# Designing a Minibinder against a Peptidase S24/S26 Domain Protein

The target is the peptidase S24/S26A/S26B/S26C domain-containing protein from Oscillospiraceae, possibly one domain of it.

Target sequence: MSELISPAEFVAVMQESLDRGQEFIFTPSGNSMLPMLDGKHDKVTFSKKPDQLKRYDVAFYVRRKTDQLVLHRMIGFTKDGAYIFCGDNQYSYEYGVGDDDVLAIMTAFTHNGKTYSVNDLSYRFYVRRLMLKKRLRRLCRRLYHQLFDRKQ

Starting minibinder, the first parent sequence: MTKAEFRRQYRNIKKELRYLRRLISKKRLSKADKKEIRRLLIAITNDINNVDRDPGGDKRLVRRLYKRLDRLFKRAAKRDPSIKKLGFFRF

Modelled complex:
């Protein structure tokens, strides 16, 4: 689980670049952002975060409970204004991420050797299809719990 | 980027790689040396990734930079096993 020896050292290098108005480009490992990002080849361009994330932004943040660095999609807000995150290849929501926990925002990425901007129409269609898939999965899970909890 | 800007960044990355190699090659590595090695691995990876993104760069030279970095990463990991745990991001 703890693959990073010094998250603080990585963040310091990244933040130095971002504070100078430069972009930070790295390949994240893992499968949580599949199919968009293949952890073997695809690179993510990180840019300075905005004052507040918008729905469906992909952001790099610190999970305070574990001090892990995470790259996931912001899918909504809690009532108190904290962010809700979910990996593209995941279905469990992470609640309670504060704006102060966010380190950077994704503005571009590579996929199958091609570079995409978050402003590209093809990317926007991917996000729409992804969110529809997630809503259907949540509905099916909700129906499953209703059916099987009643049968107890 | 221009050809001149690429060549400047390429030379700068080579200087960073030489500095990294010198640090890794020291007879004794202090805690500060190990911290600087880790910083350089991250910073150089980002520098190479930035020149690799630009279609105007020389892809053959960029591949050579990645190979040099990979060799130095492996040497550094032998001197400081904690370096193997930078695996959240790929070099």
């Amino acid at each position: 689980m703890s693959e990073l020896i010094s998250p603080a050292e990585f963040v310091a290098v990244m933040q130095e670049s971002l504070d100078r108005g430069q972009e930070f480009i790295f390949t994240p490992s893992g499968n949580s952002m599949l199919p968009m990002l293949d952890g073997k080849h695809d690179k993510v361009t990180f840019s300075k975060k905005p004052d507040q994330l918008k729905r469906y932004d992909v952001a790099f943040y610190v999970r305070r409970k574990t001090d892990q660095l995470v790259l996931h999609r912001m899918i909504g807000f809690t009532k108190d204004g904290a962010y809700i995150f979910c990996g593209d290849n995941q279905y469990s929501y992470e609640y309670g991420v504060g704006d102060d926990d966010v380190l950077a925002i994704m503005t571009a990425f590579t996929h199958n050797g091609k570079t995409y901007s978050v402003n590209d129409l093809s990317y926007r269609f991917y996000v729409r299809r992804l969110m529809l898939k997630k809503r259907l999965r949540r509905l099916c899970r909700r129906l499953y719990h209703q059916l099987f909890d009643r049968k107890q | 980027m221009t050809k001149a800007e690429f060549r400047r960044q390429y030379r700068n990355i080579k200087k960073e790689l030489r500095y990294l190699r010198r640090l890794i090659s020291k007879k004794r590595l202090s805690k500060a040396d190990k911290k600087e090695i880790r910083r350089l691995l991250i910073a150089i990876t980002n520098d190479i990734n930035n020149v690799d993104r630009d279609p105007g760069g020389d892809k053959r030279l960029v591949r050579r930079l990645y190979k040099r970095l990979d060799r130095l990463f492996k040497r550094a990991a032998k001197r400081d096993p904690s370096i193997k745990k930078l695996g959240f991001f790929r070099f």

Structures and binding outcomes alike are computed, judged from modelled interfaces and not from laboratory measurement.

## Trial 1

The edits were Arg38→Lys, Asp52→Tyr, Ser82→Tyr and Leu86→Arg. On the binder's second helix, Arg38 paired its charge with target Glu9, and Asp52 did the same with target Lys43. In the C-terminal loop, Ser82 rested against target Ile5, while Leu86 had no lasting contact.

Predicted binding was much weaker, so the parent sequence stayed as it was. Lys38 still lay against Glu9 but without the salt bridge, and Tyr52 lost contact with the target. Tyr82 and Arg86 only grazed target Leu4. A likely contributor is the loss of Asp52's negative charge opposite Lys43.

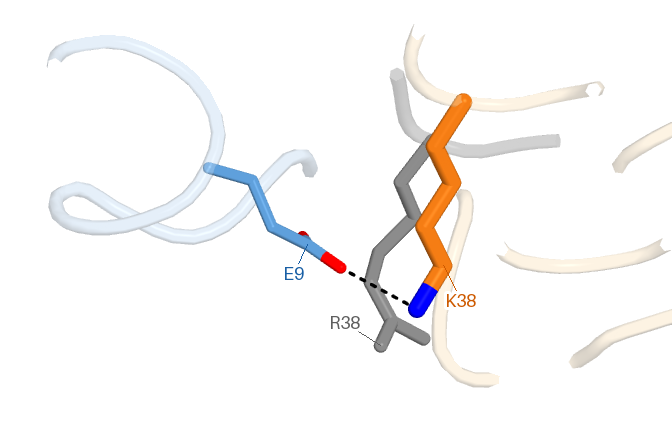
Close-up of Arg38→Lys near target Glu9, with the old side chain in gray, the new one in orange and the target in blue. These views use one predicted model apiece and draw its polar contacts as dashes; only those that persist from model to model count as bonds in the text.

## Trial 2

This trial combined Ile42→Phe, Asn46→Tyr, Asn49→Leu and Phe89→Tyr. Ile42, on the second helix, nestled among target Phe10, Val13, Phe24 and Phe26. Asn46 touched Phe24, and both it and Asn49 hydrogen-bonded to the backbone of target Ile25. Phe89, in the C-terminal loop, met Phe10, Phe26, Pro28 and Phe60.

The set was predicted to diminish binding greatly, and the parent sequence was kept. The model found no reliable placement for the variant, so its new contacts cannot be read. One plausible factor is that leucine at 49 has no polar group with which to replace asparagine's hydrogen bond.

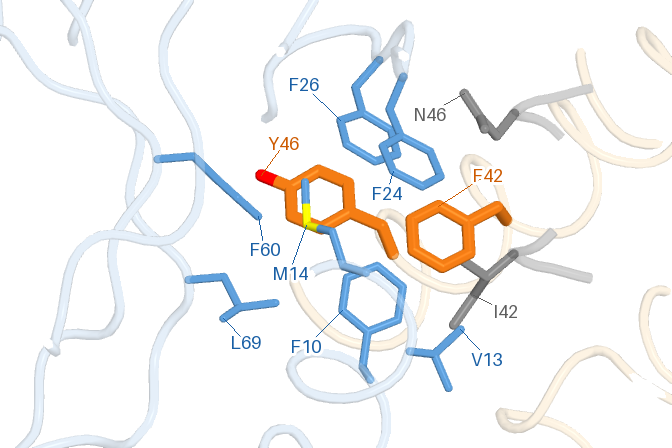
Close-up of Ile42→Phe and Asn46→Tyr, with target Phe10, Val13, Met14, Phe24, Phe26, Phe60 and Leu69.

## Trial 3

Four edits came together: Asn50→Gln, Val51→Leu, Lys85→Gly and Phe88→Tyr. On the second helix, Asn50 leaned on target Ile25 and Val51 had no lasting contact. In the C-terminal loop, Lys85 lay against target Ile5. Phe88 touched target Leu69, and its backbone hydrogen-bonded with Ser29.

Predicted binding was stronger, and all four edits passed into the parent sequence. Gln50 kept Ile25 and added a hydrogen bond to the backbone of target Glu23. Gly85 and Tyr88 made only slight contact, but the unedited Leu86 now reached Ile5. The longer polar side chain at 50 may have helped, though the trial does not isolate it.

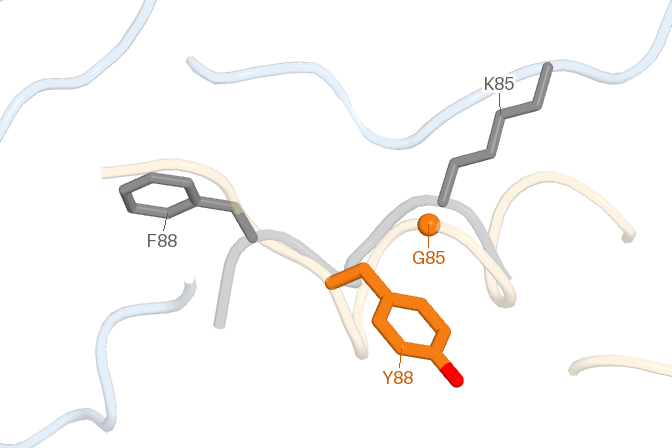
Close-up of Phe88→Tyr and Lys85→Gly, with the old binder laid onto the new pose and no target residue close enough to be drawn.

## Trial 4

Ile42→Leu, Ala43→Leu and Phe91→Met were tried next. In the parent sequence, Ile42 lay against target Phe10 and Val13, and Ala43 brushed Val13. Phe91, the binder's last residue, sat against target Phe26, Pro28 and Phe60.

The edits were predicted to diminish binding, leaving the parent sequence unchanged. Leu42 kept both of its partners and Leu43 met Val13 more firmly, but Met91 held no lasting contact. Losing the aromatic ring at 91 is therefore the likeliest reason.

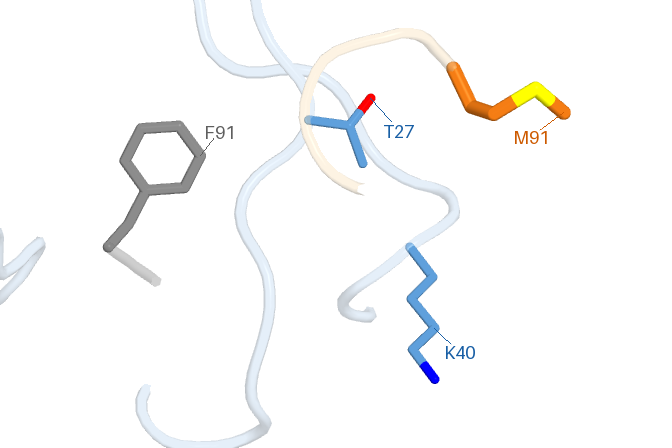
Close-up of Phe91→Met, with the old binder laid onto the new pose and target Thr27 and Lys40 drawn.

## Trial 5

The edits here were Arg53→His, Tyr66→Ile and Phe89→Gln. Arg53, on the second helix, formed a salt bridge with target Glu23 and covered Ile25. Tyr66, on the third helix, grazed target Lys43. Phe89 lay against target Phe10 and Phe26, while its backbone hydrogen-bonded to Ser29.

Much weaker binding was predicted, and the edits were dropped. His53 touched Ile25 and Thr115 without the salt bridge, Ile66 lost its contact, and Gln89 merely skimmed Ser29. A polar side chain at 89 probably suits the target's phenylalanines poorly.

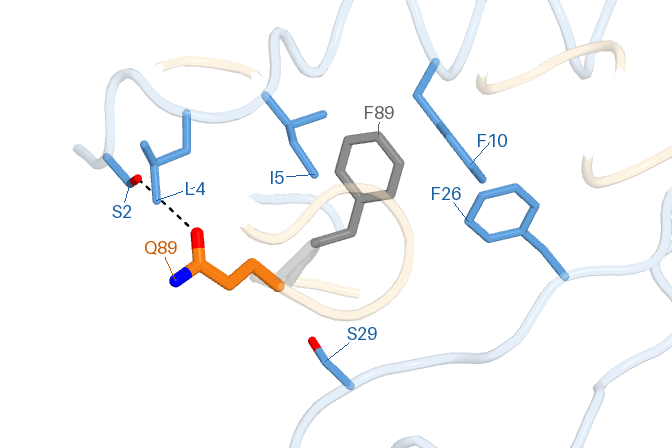
Close-up of Phe89→Gln, with target Ser2, Leu4, Ile5, Phe10, Phe26 and Ser29.

## Trial 6

Asn46→Gln, Arg53→Asn, Phe89→Trp and Phe91→Gly were made together. Asn46 touched target Phe24 and hydrogen-bonded to the backbone of Ile25, and Arg53 paired with Glu23. Phe89 met Phe10 and Phe26, and Phe91 met Phe26, Pro28 and Phe60.

Binding was predicted to be much weaker, so the parent sequence stood. The variant had no dependable modelled position, and no replacement contacts can be assigned. Glycine at 91 removes a whole aromatic side chain from a nonpolar site, which may account for part of the loss.

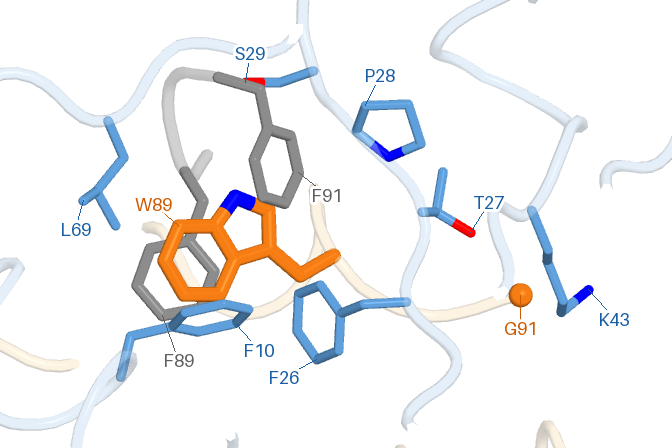
Close-up of Phe89→Trp and Phe91→Gly, with the variant laid onto the earlier design's pose and target Phe10, Phe26, Thr27, Pro28, Ser29, Lys43 and Leu69 drawn.

## Trial 7

This trial brought Arg39→Glu, Gln50→Glu and Tyr66→Phe. Arg39, on the second helix, lightly touched target Val13. Gln50 hydrogen-bonded to the backbone of target Glu23 and covered Ile25, and Tyr66 skimmed Lys43.

The edits were predicted to diminish binding greatly and were not kept. Again the model could not place the variant with confidence. Glu50 would bring negative charge near the target's own Glu23, a possible source of repulsion.

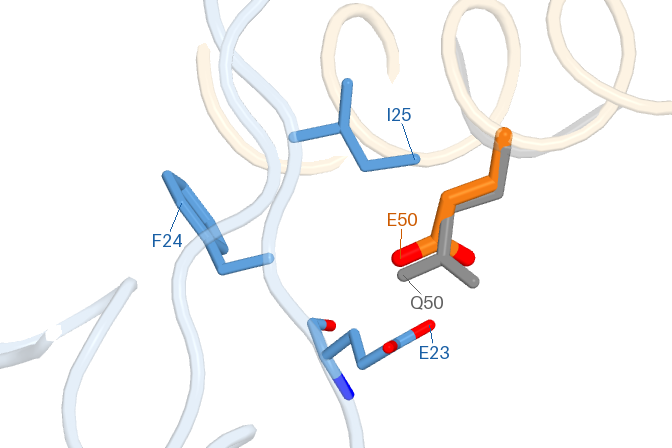
Close-up of Gln50→Glu, with the variant laid onto the earlier design's pose and target Glu23, Phe24 and Ile25 drawn.

## Trial 8

Asn46→Asp, Asn49→Ile, Ile83→Tyr and Phe89→Ile followed. Both asparagines hydrogen-bonded to the backbone of target Ile25; Asn46 also touched Phe24, and Asn49 touched Ile25 and Lys43. Ile83, in the C-terminal loop, brushed target Ile5, while Phe89 lay against Phe10 and Phe26.

Predicted binding fell sharply, and the parent sequence remained in place. No trustworthy pose emerged, so the contacts cannot show which edit mattered. Isoleucine at 49 could not supply the side-chain hydrogen bond that asparagine had made, which may have contributed.

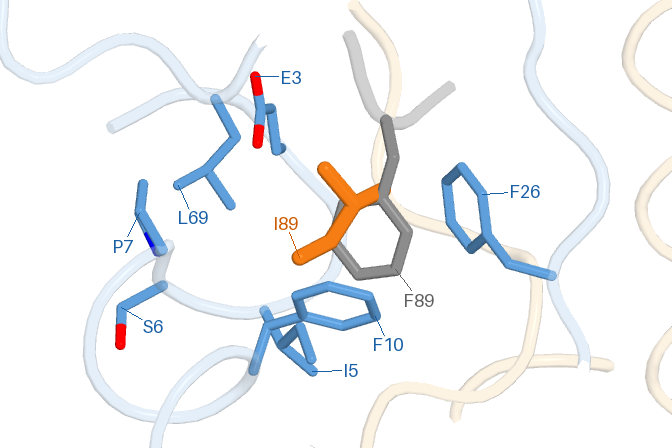
Close-up of Phe89→Ile, with target Glu3, Ile5, Ser6, Pro7, Phe10, Phe26 and Leu69.

## Trial 9

The edits were Leu40→Arg, Ser82→Ala and Arg90→Pro. Leu40, on the second helix, had no lasting contact. In the C-terminal loop, Ser82 touched target Leu4, and the backbone of Arg90 hydrogen-bonded to Ser29.

This combination was predicted to boost binding, and it became the parent sequence. Arg40 and Ala82 made no lasting contact, whereas Pro90 settled against target Phe10 and Phe26. Elsewhere, Arg39 gained a salt bridge with target Glu16. Exchanging a charged side chain for a nonpolar one beside two phenylalanines is a reasonable partial explanation.

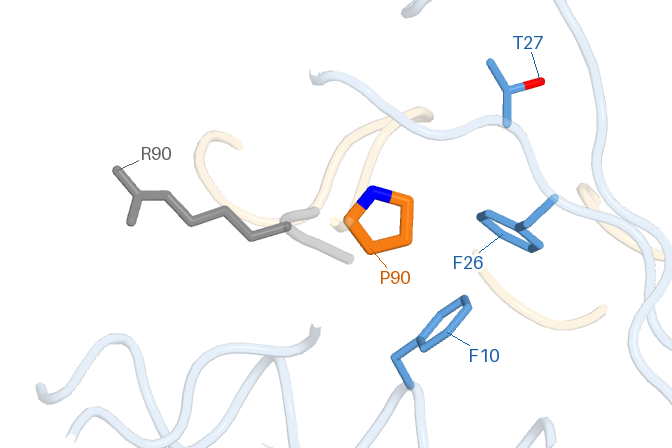
Close-up of Arg90→Pro, with the old binder laid onto the new pose and target Phe10, Phe26 and Thr27 drawn.

## Trial 10

Ile42→Ala, Tyr66→Asn, Leu86→Ala and Phe89→Leu were combined. Ile42 touched target Glu9, Phe10, Val13 and Phe26. Tyr66 grazed Lys43, Leu86 grazed Ser6, and Phe89 now lay against Thr27, Ser29 and Lys40.

Weaker binding was predicted, and the parent sequence was retained. Ala42 lost Glu9 and Phe26 but reached Ile5. Leu89 gained Phe10, Phe26 and Phe46, while Pro90 lost its two phenylalanine contacts. The smaller side chain at 42 may have cost nonpolar contact, although the gains at 89 leave the result only partly explained.

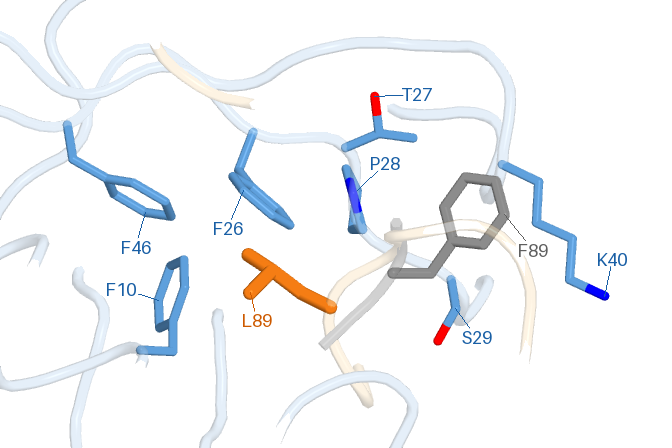
Close-up of Phe89→Leu, with target Phe10, Phe26, Thr27, Pro28, Ser29, Lys40 and Phe46.

## Trial 11

The second helix received Ile42→Val, Thr45→Phe and Arg53→Glu, and the C-terminal loop received Leu86→Ser. Ile42 met target Glu9, Phe10, Val13 and Phe26, and Thr45 touched Phe26. Arg53 bridged to Glu23 and covered Ile25, while Leu86 skimmed Ser6.

Predicted binding was far weaker, so none of these edits was carried forward. Val42 and Phe45 kept Phe26, and Ser86 hydrogen-bonded to the backbone of Leu4. Glu53 swapped its partner, forming a salt bridge with Lys43. Reversing the charge near Glu23 is a likely, though unisolated, cause.

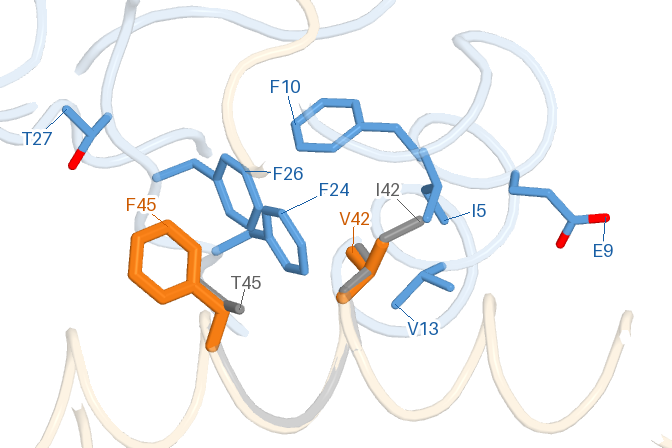
Close-up of Ile42→Val and Thr45→Phe, with target Ile5, Glu9, Phe10, Val13, Phe24, Phe26 and Thr27.

## Trial 12

Lys35→Tyr, Arg53→Trp, Phe89→His and Phe91→Leu came next. Lys35, on the second helix, brushed target Glu9, and Arg53 held Glu23 and Ile25. Phe89 touched Thr27, Ser29 and Lys40. Phe91 was surrounded by Phe10, Thr27, Pro28, Phe46, Phe60, Leu69 and Leu71.

The edits were predicted to diminish binding, and the parent sequence did not change. Tyr35 met Glu9 more firmly, and Trp53 spread over Ile25, Lys43, Ala108, Phe109, Thr110 and Thr115. However, the whole pose shifted, His89 only skimmed Leu4, and Leu91 lost every lasting contact. Giving up the aromatic ring at 91 probably outweighed the gains at 53.

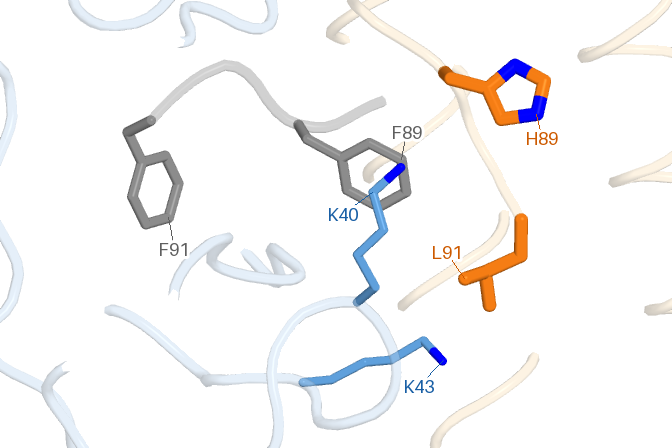
Close-up of Phe91→Leu and Phe89→His, with the old binder laid onto the new pose and target Lys40 and Lys43 drawn.

## Trial 13

The edits were Asp33→Glu, Arg39→Met, Phe73→Ile and Gly87→Gln. Arg39 touched target Val13 and formed a salt bridge with Glu16. Asp33 on the second helix, Phe73 on the third and Gly87 in the C-terminal loop had no lasting contacts.

Predicted binding was stronger, and the four edits entered the parent sequence. Met39 gave up the salt bridge but lay against Glu9 and Val13, and Gln87 lightly touched Phe26 and Thr27. Glu33 and Ile73 stayed clear of the target. Methionine's nonpolar side chain suits Val13, which may explain some of the gain.

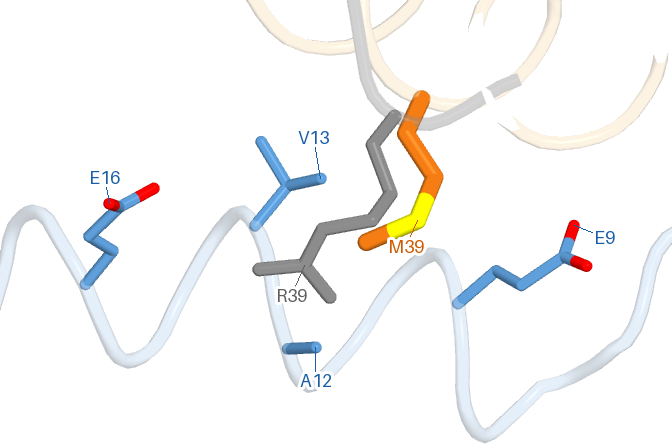
Close-up of Arg39→Met, with target Glu9, Ala12, Val13 and Glu16.

## Trial 14

Met39→Arg and Gln87→Gly restored earlier residues, alongside Asn46→Ser and Phe89→Met. Met39 touched target Glu9 and Val13, and Gln87 skimmed Phe26 and Thr27. Asn46 held Phe24 and the backbone of Ile25. Phe89 met Ile5, Phe10, Phe26 and Leu69, with backbone hydrogen bonds to Thr27 and Ser29.

Binding was predicted to weaken, and the parent sequence was kept. Arg39 recovered its bridge to Glu16, Ser46 preserved the hydrogen bond to Ile25, and Met89 reached Phe10, Phe26, Pro28, Phe46 and Phe60. These contacts do not readily explain the decline.

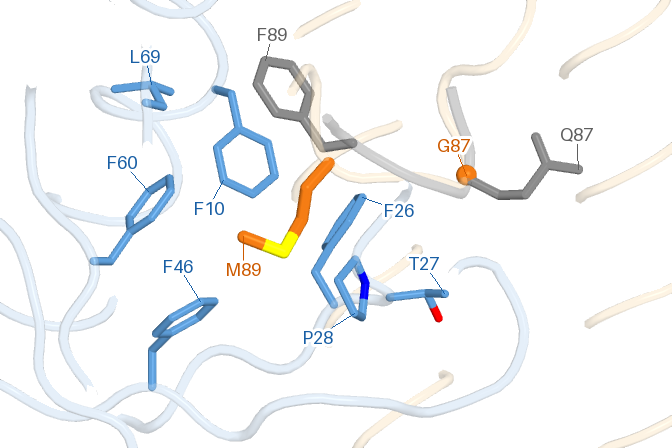
Close-up of Phe89→Met and Gln87→Gly, with target Phe10, Phe26, Thr27, Pro28, Phe46, Phe60 and Leu69.

## Trial 15

This set was Tyr66→His, Leu86→Glu, Tyr88→Arg and Phe91→Val. Tyr66 grazed target Lys43, Leu86 covered Ile5, and Tyr88 touched Thr27, Ser29 and Lys40. Phe91 met Thr27, Pro28, Val44, Phe46, Phe60, Leu69 and Leu71.

Predicted binding was weaker, leaving the parent sequence in force. His66 and Glu86 had no lasting contacts, and Arg88 kept Thr27 while hydrogen-bonding to the backbone of Gly39. Val91 still met Pro28, Phe60 and Leu71, but lost Val44 and Phe46. Valine's smaller, non-aromatic side chain probably fills this nonpolar site less well.

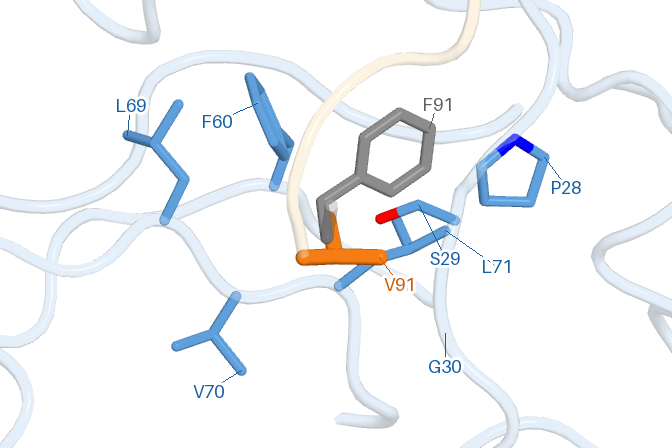
Close-up of Phe91→Val, with target Pro28, Ser29, Gly30, Phe60, Leu69, Val70 and Leu71.

## Trial 16

Asn46→Lys, Asp80→Glu and Leu86→Ala were tried together. Asn46 touched target Phe24 and hydrogen-bonded to the backbone of Ile25. Asp80, in the C-terminal loop, sat near the like-charged Glu3, and Leu86 covered Ile5.

The edits were predicted to diminish binding greatly and were set aside. The variant could not be placed reliably. Lysine's longer, charged side chain may fit poorly where asparagine had served, but the other edits could also have contributed.

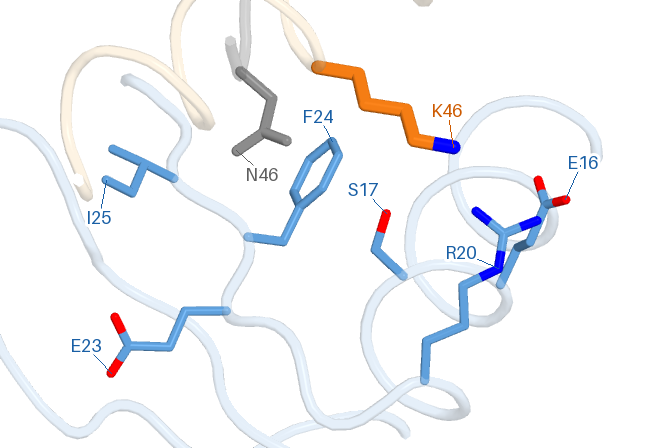
Close-up of Asn46→Lys, with target Glu16, Ser17, Arg20, Glu23, Phe24 and Ile25.

## The final design

The best design was the parent sequence set in Trial 13, with predicted binding much stronger than that of the starting minibinder.

Final sequence: MTKAEFRRQYRNIKKELRYLRRLISKKRLSKAEKKEIRMRLIAITNDINQLDRDPGGDKRLVRRLYKRLDRLIKRAAKRDPAIKGLQYFPF

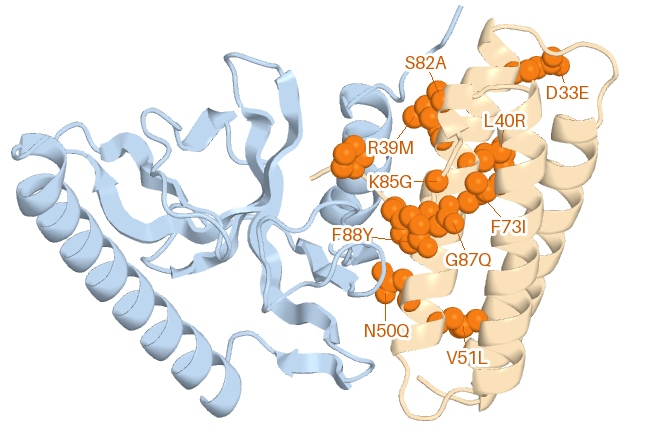
The whole final complex, with the target in pale blue, the binder in pale orange and side chains that differ from the start as orange spheres.

## What this target wants from a binder

The predictions favor a second helix that joins nonpolar contact with well-placed polar groups. Ile42 faces target Phe10, Val13 and Phe26; phenylalanine, leucine, alanine and valine there all came in weaker sets. Methionine at 39 appeared in a stronger set, glutamate and a return to arginine in weaker ones. Asn46 and Asn49 both hydrogen-bond to the backbone of Ile25, and no replacement at either helped. Gln50 adds a hydrogen bond to the backbone of Glu23.

Charge should complement the target: Arg38 opposite Glu9, Arg53 opposite Glu23, and Asp52 opposite Lys43. Every set that altered one of these was predicted to bind less well.

In the C-terminal loop, the predictions favor phenylalanine at 89 and 91. Position 91 wants a large aromatic side chain among Pro28, Phe46, Phe60 and Leu71; methionine, glycine, leucine and valine all accompanied weaker binding. Leu86 supplies nonpolar contact with Ile5, and no substitute improved on it.

What to avoid, then, is reversed charge beside Glu23, polar replacements for Phe89, and shrinking Phe91. These lessons remain provisional, because every trial changed several residues at once and none isolates a single edit.